Client: The target is antibiotic biosynthesis monooxygenase from Vibrio: MDTVTLTGYIIVPSKQLAQVRAAMVRHIQLTRQESGCLSFTISQDQANPQKFYVNESFVDKAAFEFHQSRVKRSYWGRVSQDVERHYKINGLDGDKSNNKDR

The starting antibody Fv, numbered sequentially along each chain, is: VH: DVKLQESGGGSVKLGGSLKLSCVVSGFTLGDEWMSWVRQTPEKRLELVAVIAYGGSKKYYPDNVKGRFTISRDNAENTLYLQMSSLKSEDTALYYCARLDPDFNPLDYWGQGTSVTVSS VL: DIQLTQSPASLAVSLGQRATISCRASQSVNEDGKYFMHWYQHKPGQPPKLLIKYISTLESGVPARFSGSGSGTDFTLNIHPVEEEDTATYYCQHGDLFRVTFGGGTKLEIK

Folding the sequences together gives this model.
């Protein structure tokens, strides 16, 4: 199976919530323009405004690695460096539950 | 080290055509957004074309749309600008530049190649 | 479309003093979001050089005497202290989606 999926959630510090939410809009837009991105969603939890569910799907490992590299260099990557990330990744060499490079 | 080098400029008559090239090194061309920007004789800087990573989306301002085509050859690390139906207002120094799509700063520029359109 | 107006069009500053260059957007096209303004230095015979992105973030290798600030539609580039090598034309630039718009430039000369 070549498709890579990432599911999980992030916790955004309350003092950074407005800035991170604003950056999220462009991040989603740019991710969906990646040719290997099959789907990409971020949705805020209704009960906890600091929690956002993340669901991503990429055509293969190379597409996912391109996305990771782009995010690392991006404005999103810079303003979101303090968010807590709780991810499960399927379709790579071994599953990863937390990746600080993202 | 990131390097961009334009070539293909020259003198051309009104209505003529010219193809500019930009050879890059220090990054993977297909992974980046790239652009052409020109400096007019009046020293104004103007966007001419943008190509998104993967090459699926391209953008042109109205004054060149339909006349100019941006393209790239990732295997040759070369960006192109095909210009046709050239007008006197197209006289400029043409730069290729890497564009960061996060609010569009242009972080690396080439030396430029001069295009002169004469009657 | 947004137009960017730079002021002054030219500026002469004594060595060691402060140069202040303003950039104003023609209208508040995005009142609810941040405008990001970028600044470039352009010396004759050289390509433009990105100095500052995202209003105030200095590019690697740019001296700390360069700084940027602003919000809404009003943005500034400051150079303090001014050095002889700073003789150049400075451009502000805004971008949104695929758009890239430059200001008309400010020529800085050292007296």
């Amino acid at each position: 199976m070549d498709t890579v999926t990432l599911t999980g959630y992030i916790i955004v510090p309350s003092k950074q919530l407005a800035q991170v939410r604003a950056a999220m809009v462009r991040h989603i837009q740019l991710t969906r323009q990646e040719s290997g991105c099959l789907s990409f969603t971020i949705s805020q939890d209704q009960a906890n405004p600091q929690k956002f569910y993340v669901n991503e799907s990429f055509v293969d490992k190379a597409a996912f690695e391109f996305h990771q590299s782009r995010v690392k260099r991006s404005y999103w990557g810079r303003v979101s460096q303090d968010v807590e990330r709780h991810y499960k990744i399927n379709g790579l060499d071994g599953d990863k539950s937390n990746n600080k490079d993202r | 080290d990131v390097k961009l080098q334009e070539s293909g400029g020259g003198s051309v008559k009104l209505g003529g055509s010219l193809k500019l090239s930009c050879v890059v090194s220090g990054f993977t061309l297909g992974d980046e957004w790239m652009s052409w920007v020109r400096q007019t004789p009046e020293k104004r800087l103007e966007l001419v074309a943008v190509i998104a990573y993967g090459g699926s989306k391209k953008y042109y301002p109205d004054n060149v749309k339909g006349r100019f085509t941006i393209s790239r050859d990732n295997a040759e690390n070369t960006l192109y600008l095909q210009m046709s139906s050239l007008k006197s207002e197209d006289t400029a120094l043409y730069y290729c530049a890497r564009l960061d799509p996060d609010f569009n700063p242009l972080d690396y520029w080439g030396q430029g190649t001069s295009v002169t359109v004469s009657s | 479309d947004i137009q960017l107006t730079q002021s002054p069009a030219s500026l002469a500053v004594s060595l060691g003093q402060r140069a202040t260059i303003s950039c104003r957007a023609s209208q508040s096209v995005n009142e609810d979001g941040k405008y990001f303004m970028h600044w470039y230095q352009h010396k004759p015979g050289q390509p433009p050089k990105l100095l500052i992105k995202y209003i105030s973030t200095l590019e690697s290798g740019v001296p700390a005497r360069f700084s940027g600030s602003g919000s809404g539609t009003d943005f500034t580039l400051n150079i303090h202290p001014v050095e002889e090598e700073d003789t150049a034309t400075y451009y502000c630039q805004h971008g949104d989606l695929f758009r890239v718009t430059f200001g008309g430039g400010t020529k800085l000369e050292i007296k």

Consultant: All structures and binding effects here are predictions from modelled interfaces, not measurements.

Client: The first round is H:Tyr53Phe + H:Pro101Arg + L:Tyr54Phe, with H: and L: marking the antibody's heavy and light chains and target residues left unprefixed. Any predicted binding benefit?

Consultant: H:Tyr53, in CDR-H2, hydrogen-bonds to Leu30's backbone and packs against Gln33, Glu34, Phe66 and Arg70. H:Pro101, in CDR-H3, touches Leu30 and makes a backbone hydrogen bond to Arg26, while L:Tyr54 rests on Tyr75. The combination is a large predicted liability, with no reliable pose. Losing hydroxyls or adding positive charge near Arg26 could be responsible.

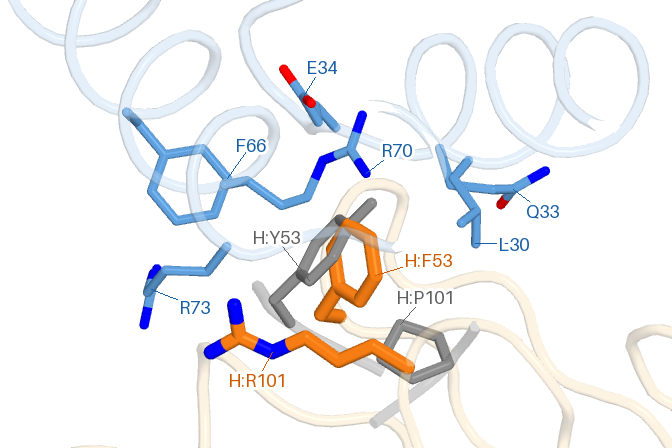
H:Tyr53Phe + H:Pro101Arg near Leu30, Gln33 and Phe66, with old side chains gray, new ones orange and target residues blue. The close-ups each come from a single predicted structure, whose polar contacts are dashed; the text follows the consensus of the predictions, so the two can differ.

Client: Is H:Asp31Asn + H:Tyr53Leu likely to hurt the interaction?

Consultant: H:Asp31, in CDR-H1, shares Phe66 with H:Tyr53. Yes, the pair likely hurts, and the pose is uncertain. Both rounds remove H:Tyr53, hinting that its hydroxyl-bearing ring matters, though neither isolates it.

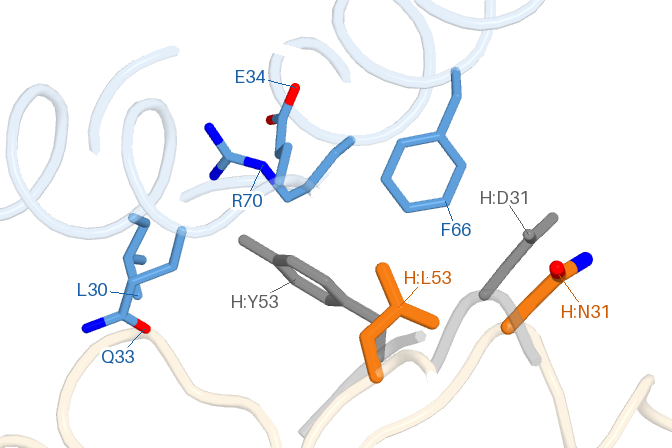
H:Tyr53Leu + H:Asp31Asn beside Leu30, Glu34 and Phe66.

Client: Is H:Asp31Glu + L:Lys34Asn + L:Phe36Trp an improvement?

Consultant: H:Asp31 touches Phe66; in CDR-L1, L:Lys34 has no stable contact and L:Phe36 lies against Tyr75. Yes, a predicted improvement, and all three carry forward. H:Glu31 keeps Phe66, L:Asn34 has no steady partner and L:Trp36 only grazes Tyr75. These contacts don't explain the gain, although dropping a lysine may suit an arginine-rich site.

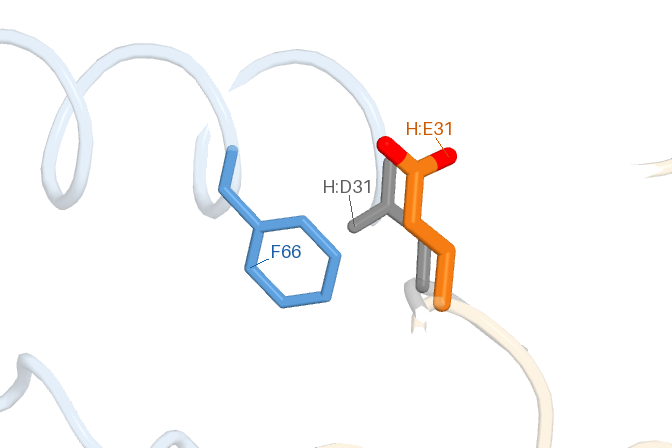
H:Asp31Glu next to Phe66.

Client: Is the target predicted to be bound less tightly after H:Pro101Leu + H:Asp102Glu + L:Leu97Trp?

Consultant: H:Pro101 meets Arg26 and Leu30. H:Asp102 packs against Ser74 and Tyr75, hydrogen-bonding to the latter's backbone, and L:Leu97 brushes Arg26 and Gln29. Yes, the predicted binding is far weaker, and no dependable pose emerges. Enlarging three side chains may crowd the interface.

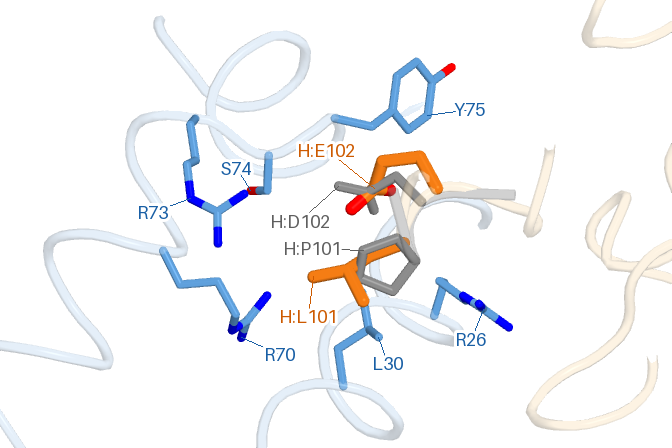
H:Asp102Glu + H:Pro101Leu among Arg26, Leu30, Ser74 and Tyr75.

Client: How should H:Ala52Leu + H:Pro101Ile rank against the best design so far?

Consultant: H:Ala52 has no regular partner, while H:Pro101 sits against Leu30. The predictions put the pair far below it. The pose is too uncertain to show which mutation is responsible.

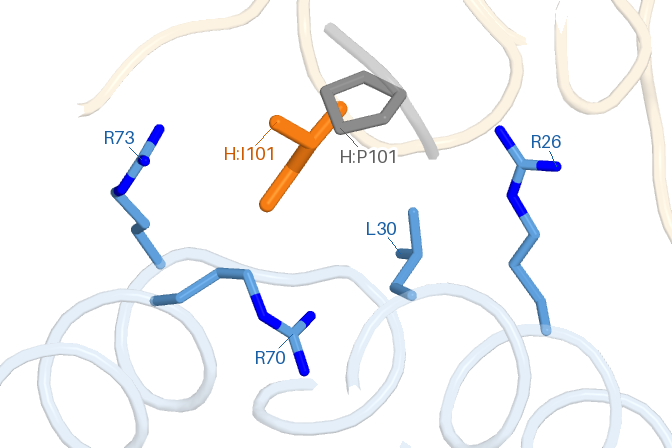
H:Pro101Ile near Arg26, Leu30, Arg70 and Arg73.

Client: Any benefit from H:Pro101Ile + L:Asp32Leu?

Consultant: This replaces the same proline, plus a CDR-L1 aspartate that just reaches Ala22. None: it is a large predicted liability. Again there is no trustworthy pose to explain it.

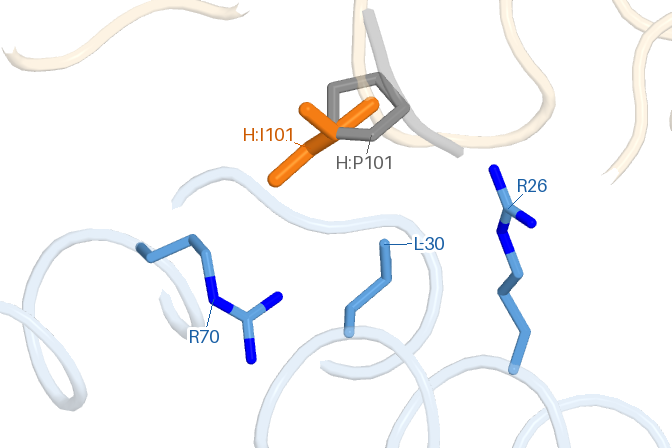
H:Pro101Ile with Arg26, Leu30 and Arg70.

Client: Is H:Pro101Ile + H:Pro105Ser likely to hurt?

Consultant: Of these two CDR-H3 prolines, only H:Pro101 steadily contacts the target. No, the pair should help, and it carries forward. H:Ile101 keeps the Arg26 bond and Leu30 packing, while H:Ser105 has no steady contact. H:Glu31 gains a salt bridge to Arg73, and H:Lys57 reaches Gln33 and Arg32's backbone, though H:Phe103 leaves Arg26. Given isoleucine's earlier results, removing the second proline may let the loop accommodate it.

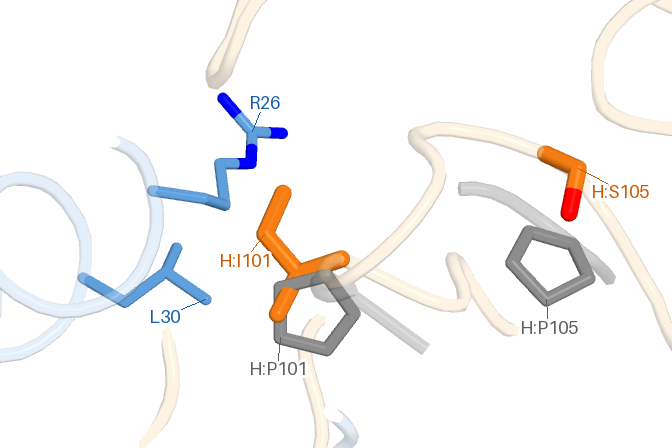
H:Pro101Ile + H:Pro105Ser with Arg26 and Leu30.

Client: Does H:Glu31Arg + H:Ala52Leu + L:Glu31Val improve on the best design so far?

Consultant: H:Glu31 pairs with Arg73; the other two lack steady contacts. No, it is a predicted step backward. H:Arg31 puts like charges together at Arg73, H:Leu52 packs against Gln33, and L:Val31 finds no partner. H:Lys57 loses its Gln33 packing and L:Asp96 its salt bridge to Arg26. Those losses may contribute, but the cause isn't isolated.

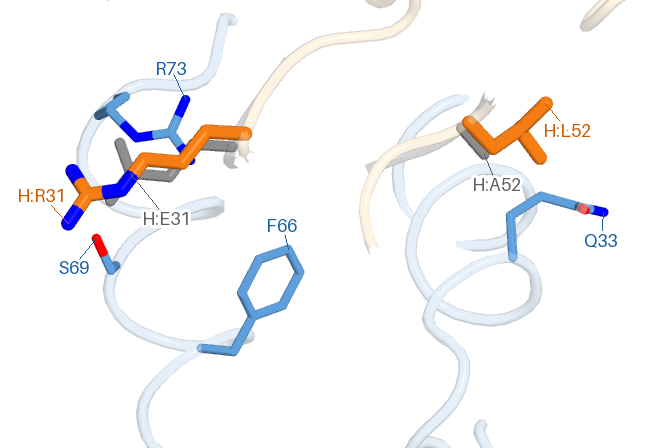
H:Glu31Arg + H:Ala52Leu near Gln33, Phe66 and Arg73.

Client: Is binding expected to be looser after H:Ala52Leu + H:Gly54Asp?

Consultant: In CDR-H2, H:Ala52 has no steady contact and H:Gly54 skims Phe66. No, it is predicted to be tighter, and both carry forward. H:Leu52 only brushes Gln33 and Ser35, but H:Asp54 and H:Ser56 hydrogen-bond to Ser35, H:Tyr53 to its backbone, and H:Lys57 to Gln33. This polar network around a target loop plausibly outweighs H:Tyr53's lost packing against Gln33 and Arg70, and H:Lys57's lost Arg32 bond.

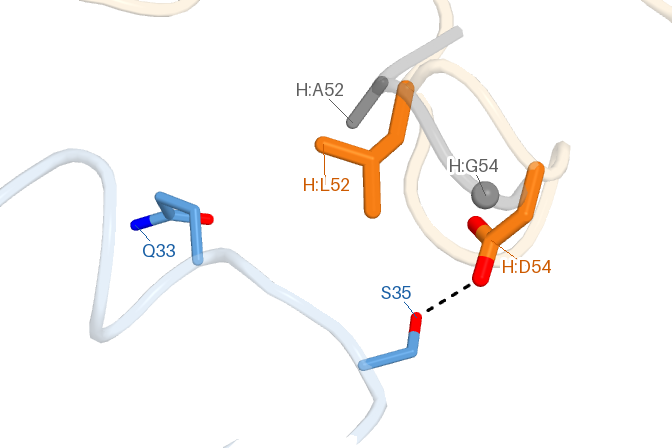
H:Gly54Asp + H:Ala52Leu beside Gln33 and Ser35.

Client: Where does H:Asp102Gln + H:Asn104Leu rank?

Consultant: H:Asp102 holds Ser74 and Tyr75, and H:Asn104 hydrogen-bonds to Arg26. The variant is predicted far below the best design so far, with no settled pose. Leucine's side chain cannot hydrogen-bond, and glutamine is longer than aspartate and uncharged; either could matter.

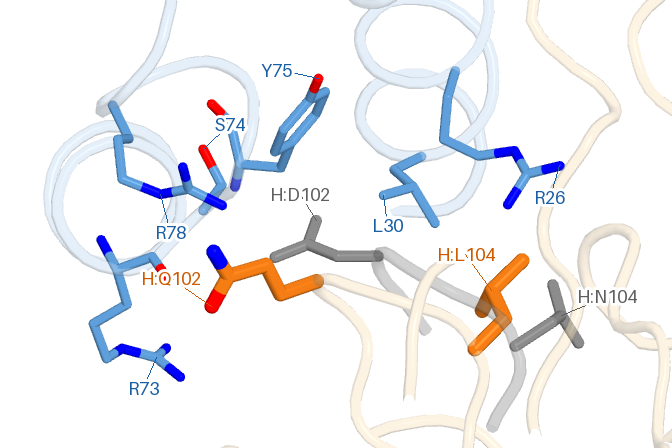
H:Asp102Gln + H:Asn104Leu near Arg26, Ser74 and Tyr75.

Client: Any benefit from H:Glu31Arg + L:Glu31Val?

Consultant: H:Glu31 bridges to Arg73, and L:Glu31 now forms a salt bridge with Arg26 and a hydrogen bond with Gln29. No benefit and no harm is predicted, so nothing changes. H:Arg31 packs against Arg73 despite the like charge, and L:Val31 loses both partners. These salt bridges seem dispensable here, perhaps because water competes for them, so charge reversal alone is a doubtful explanation for the earlier setback.

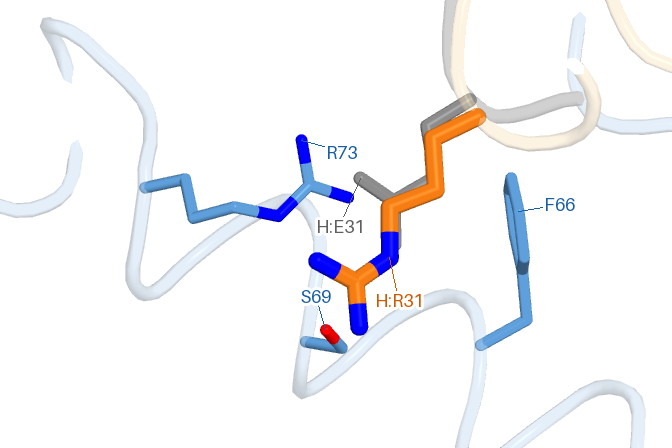
H:Glu31Arg near Phe66, Ser69 and Arg73.

Client: Is H:Asp54Ser + H:Ile101Trp + L:Asp32Val likely to hurt?

Consultant: H:Asp54 bonds to Ser35, H:Ile101 meets Arg26 and Leu30, and L:Asp32 now touches Val25. Yes, it likely hurts a great deal. H:Trp101 adds contacts with Arg70, Arg73 and Ser74, but H:Ser54 hardly reaches Ser35, and H:Tyr53 and H:Ser56 lose their bonds there. L:Val32 only grazes Val25. Extra packing apparently cannot replace the network, and the bulky ring may itself shift the fit.

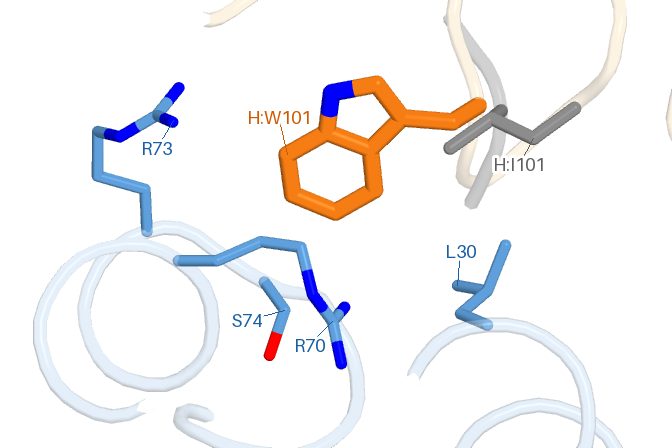
H:Ile101Trp among Leu30, Arg70, Arg73 and Ser74.

Client: Is H:Glu31Arg + L:Asp32Leu an improvement?

Consultant: The old residues meet Arg73 and Val25, respectively. No, it is predicted to be on par and isn't kept. H:Arg31 again lies against Arg73, L:Leu32 has no lasting contact, and L:Trp36 loses the packing it had acquired against Arg26. Both mutated positions look tolerant in this design.

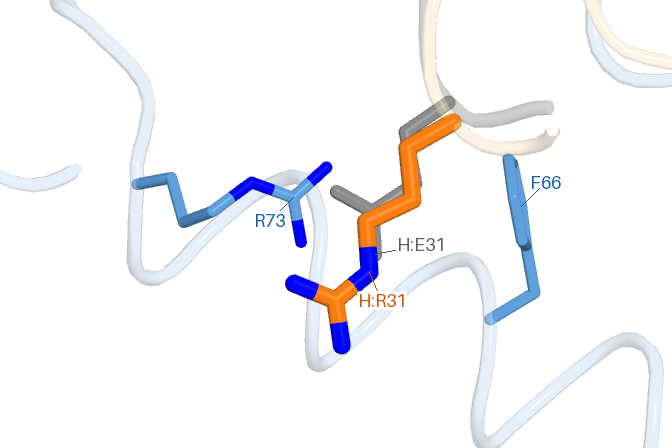
H:Glu31Arg beside Phe66 and Arg73.

Client: Is the target expected to be held less tightly after H:Leu52Ile + H:Phe103His + L:Asn34Asp?

Consultant: H:Leu52 brushes Gln33 and Ser35, H:Phe103 packs against Tyr75, and L:Asn34 now bonds to Ala22's backbone. Yes, less tightly, according to the predictions. H:Ile52 keeps the light contacts, L:Asp34 bonds to Gln29 instead, and H:His103 loses Tyr75. The smaller, more polar ring may suit that aromatic partner poorly, though the switched bond could also matter.

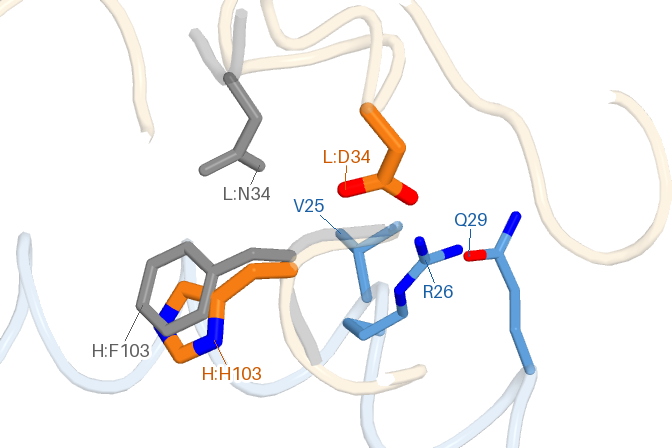
L:Asn34Asp + H:Phe103His with Val25, Arg26 and Gln29, the old binder overlaid on the new pose.

Client: How does H:Glu31Asn + H:Asp102Tyr + L:Phe98Val rank?

Consultant: H:Glu31 pairs with Arg73, H:Asp102 engages Ser74 and Tyr75, and L:Phe98 skims Gln33. It is predicted far below the best design so far, without a reliable pose. All three replacements of H:Asp102 accompany large losses, suggesting a need for a short acidic side chain, though none is tested alone.

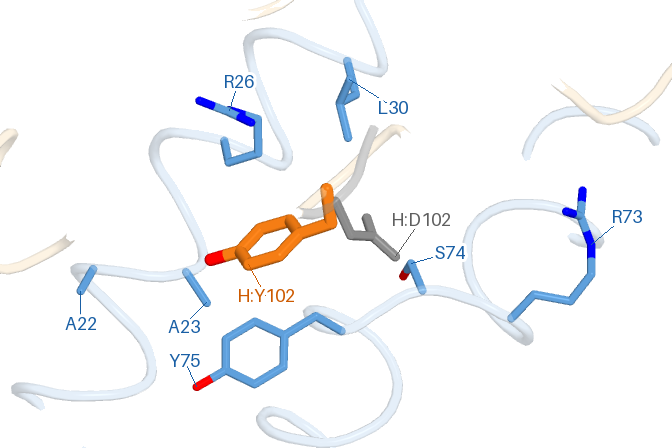
H:Asp102Tyr near Arg26, Arg73, Ser74 and Tyr75.

Client: Any benefit from H:Asp54Tyr + L:Phe98Glu?

Consultant: H:Asp54 bonds to Ser35, while L:Phe98 lies at the fringe by Gln33. None: it is a large predicted liability. H:Tyr54 packs against Phe66 instead, and L:Glu98 has no stable partner. H:Tyr53 and H:Ser56 again lose Ser35, and new packing elsewhere doesn't compensate. As with serine, removing the aspartate seems to undo the network.

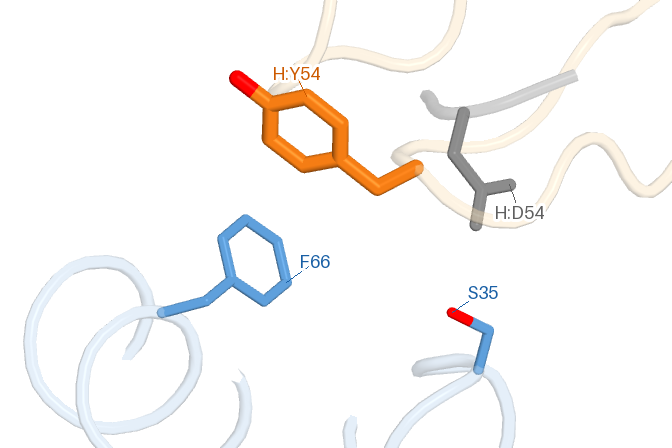
H:Asp54Tyr with Ser35 and Phe66.

Client: Is H:Glu31Asp + H:Trp33Phe + H:Ile101Asp likely to hurt?

Consultant: H:Glu31 pairs with Arg73, H:Trp33 packs against Gln33, and H:Ile101 meets Arg26 and Leu30. Yes, it likely hurts badly. H:Asp31 keeps the salt bridge, H:Phe33 shifts to Leu30, and H:Asp101 retains both contacts but presses a charge against hydrophobic Leu30, which is probably costly. H:Ser56 also loses Ser35, and L:Asp32 loses Val25.

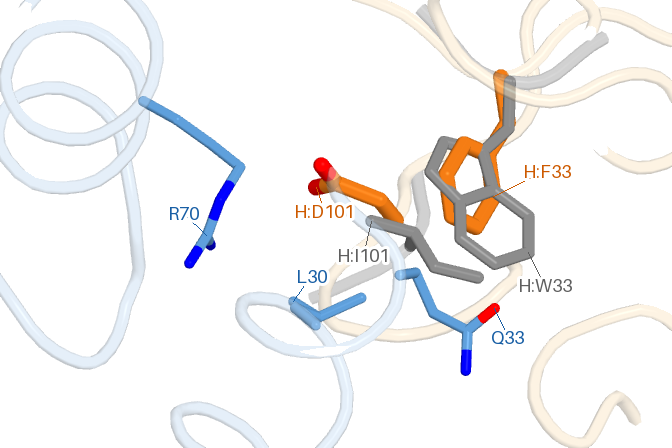
H:Ile101Asp + H:Trp33Phe near Leu30, Gln33 and Arg70.

Client: Which design comes out best?

Consultant: The one from round nine, carrying H:Asp31Glu + H:Ala52Leu + H:Gly54Asp + H:Pro101Ile + H:Pro105Ser + L:Lys34Asn + L:Phe36Trp. It is predicted to bind far better than the start, with a confidently modelled interface: VH: DVKLQESGGGSVKLGGSLKLSCVVSGFTLGEEWMSWVRQTPEKRLELVAVILYDGSKKYYPDNVKGRFTISRDNAENTLYLQMSSLKSEDTALYYCARLDIDFNSLDYWGQGTSVTVSS VL: DIQLTQSPASLAVSLGQRATISCRASQSVNEDGNYWMHWYQHKPGQPPKLLIKYISTLESGVPARFSGSGSGTDFTLNIHPVEEEDTATYYCQHGDLFRVTFGGGTKLEIK

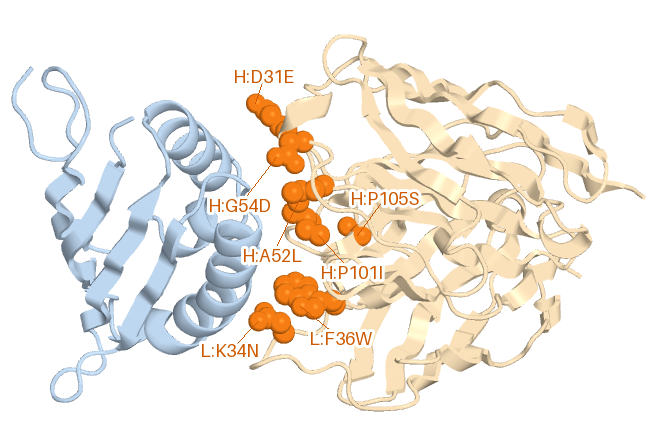
The final complex, with the target pale blue, the binder pale orange and side chains that differ from the start as orange spheres.

Client: What does this target want from a binder?

Consultant: The predictions favor a hydrogen-bond network around Ser35 and Gln33, supplied by H:Tyr53, H:Asp54, H:Ser56 and H:Lys57, with H:Trp33 packing against Gln33. In CDR-H3, they favor medium-sized, hydrophobic H:Ile101 against Leu30, accompanied by H:Ser105. Short, acidic H:Asp102 and aromatic H:Phe103 engage Tyr75, while polar H:Asn104 bonds to Arg26.

The light chain adds L:Asn34 at Ala22's backbone, and L:Trp36 and L:Leu97 against Arg26. H:Glu31, L:Glu31 and L:Asp32 appear more negotiable.

The predictions disfavor charged or very bulky residues at H:101, longer side chains at H:102, losing the aromatic residues H:Tyr53 or H:Phe103, and trading the Ser35 network for extra packing. Since every round combines mutations, these individual preferences remain inferences.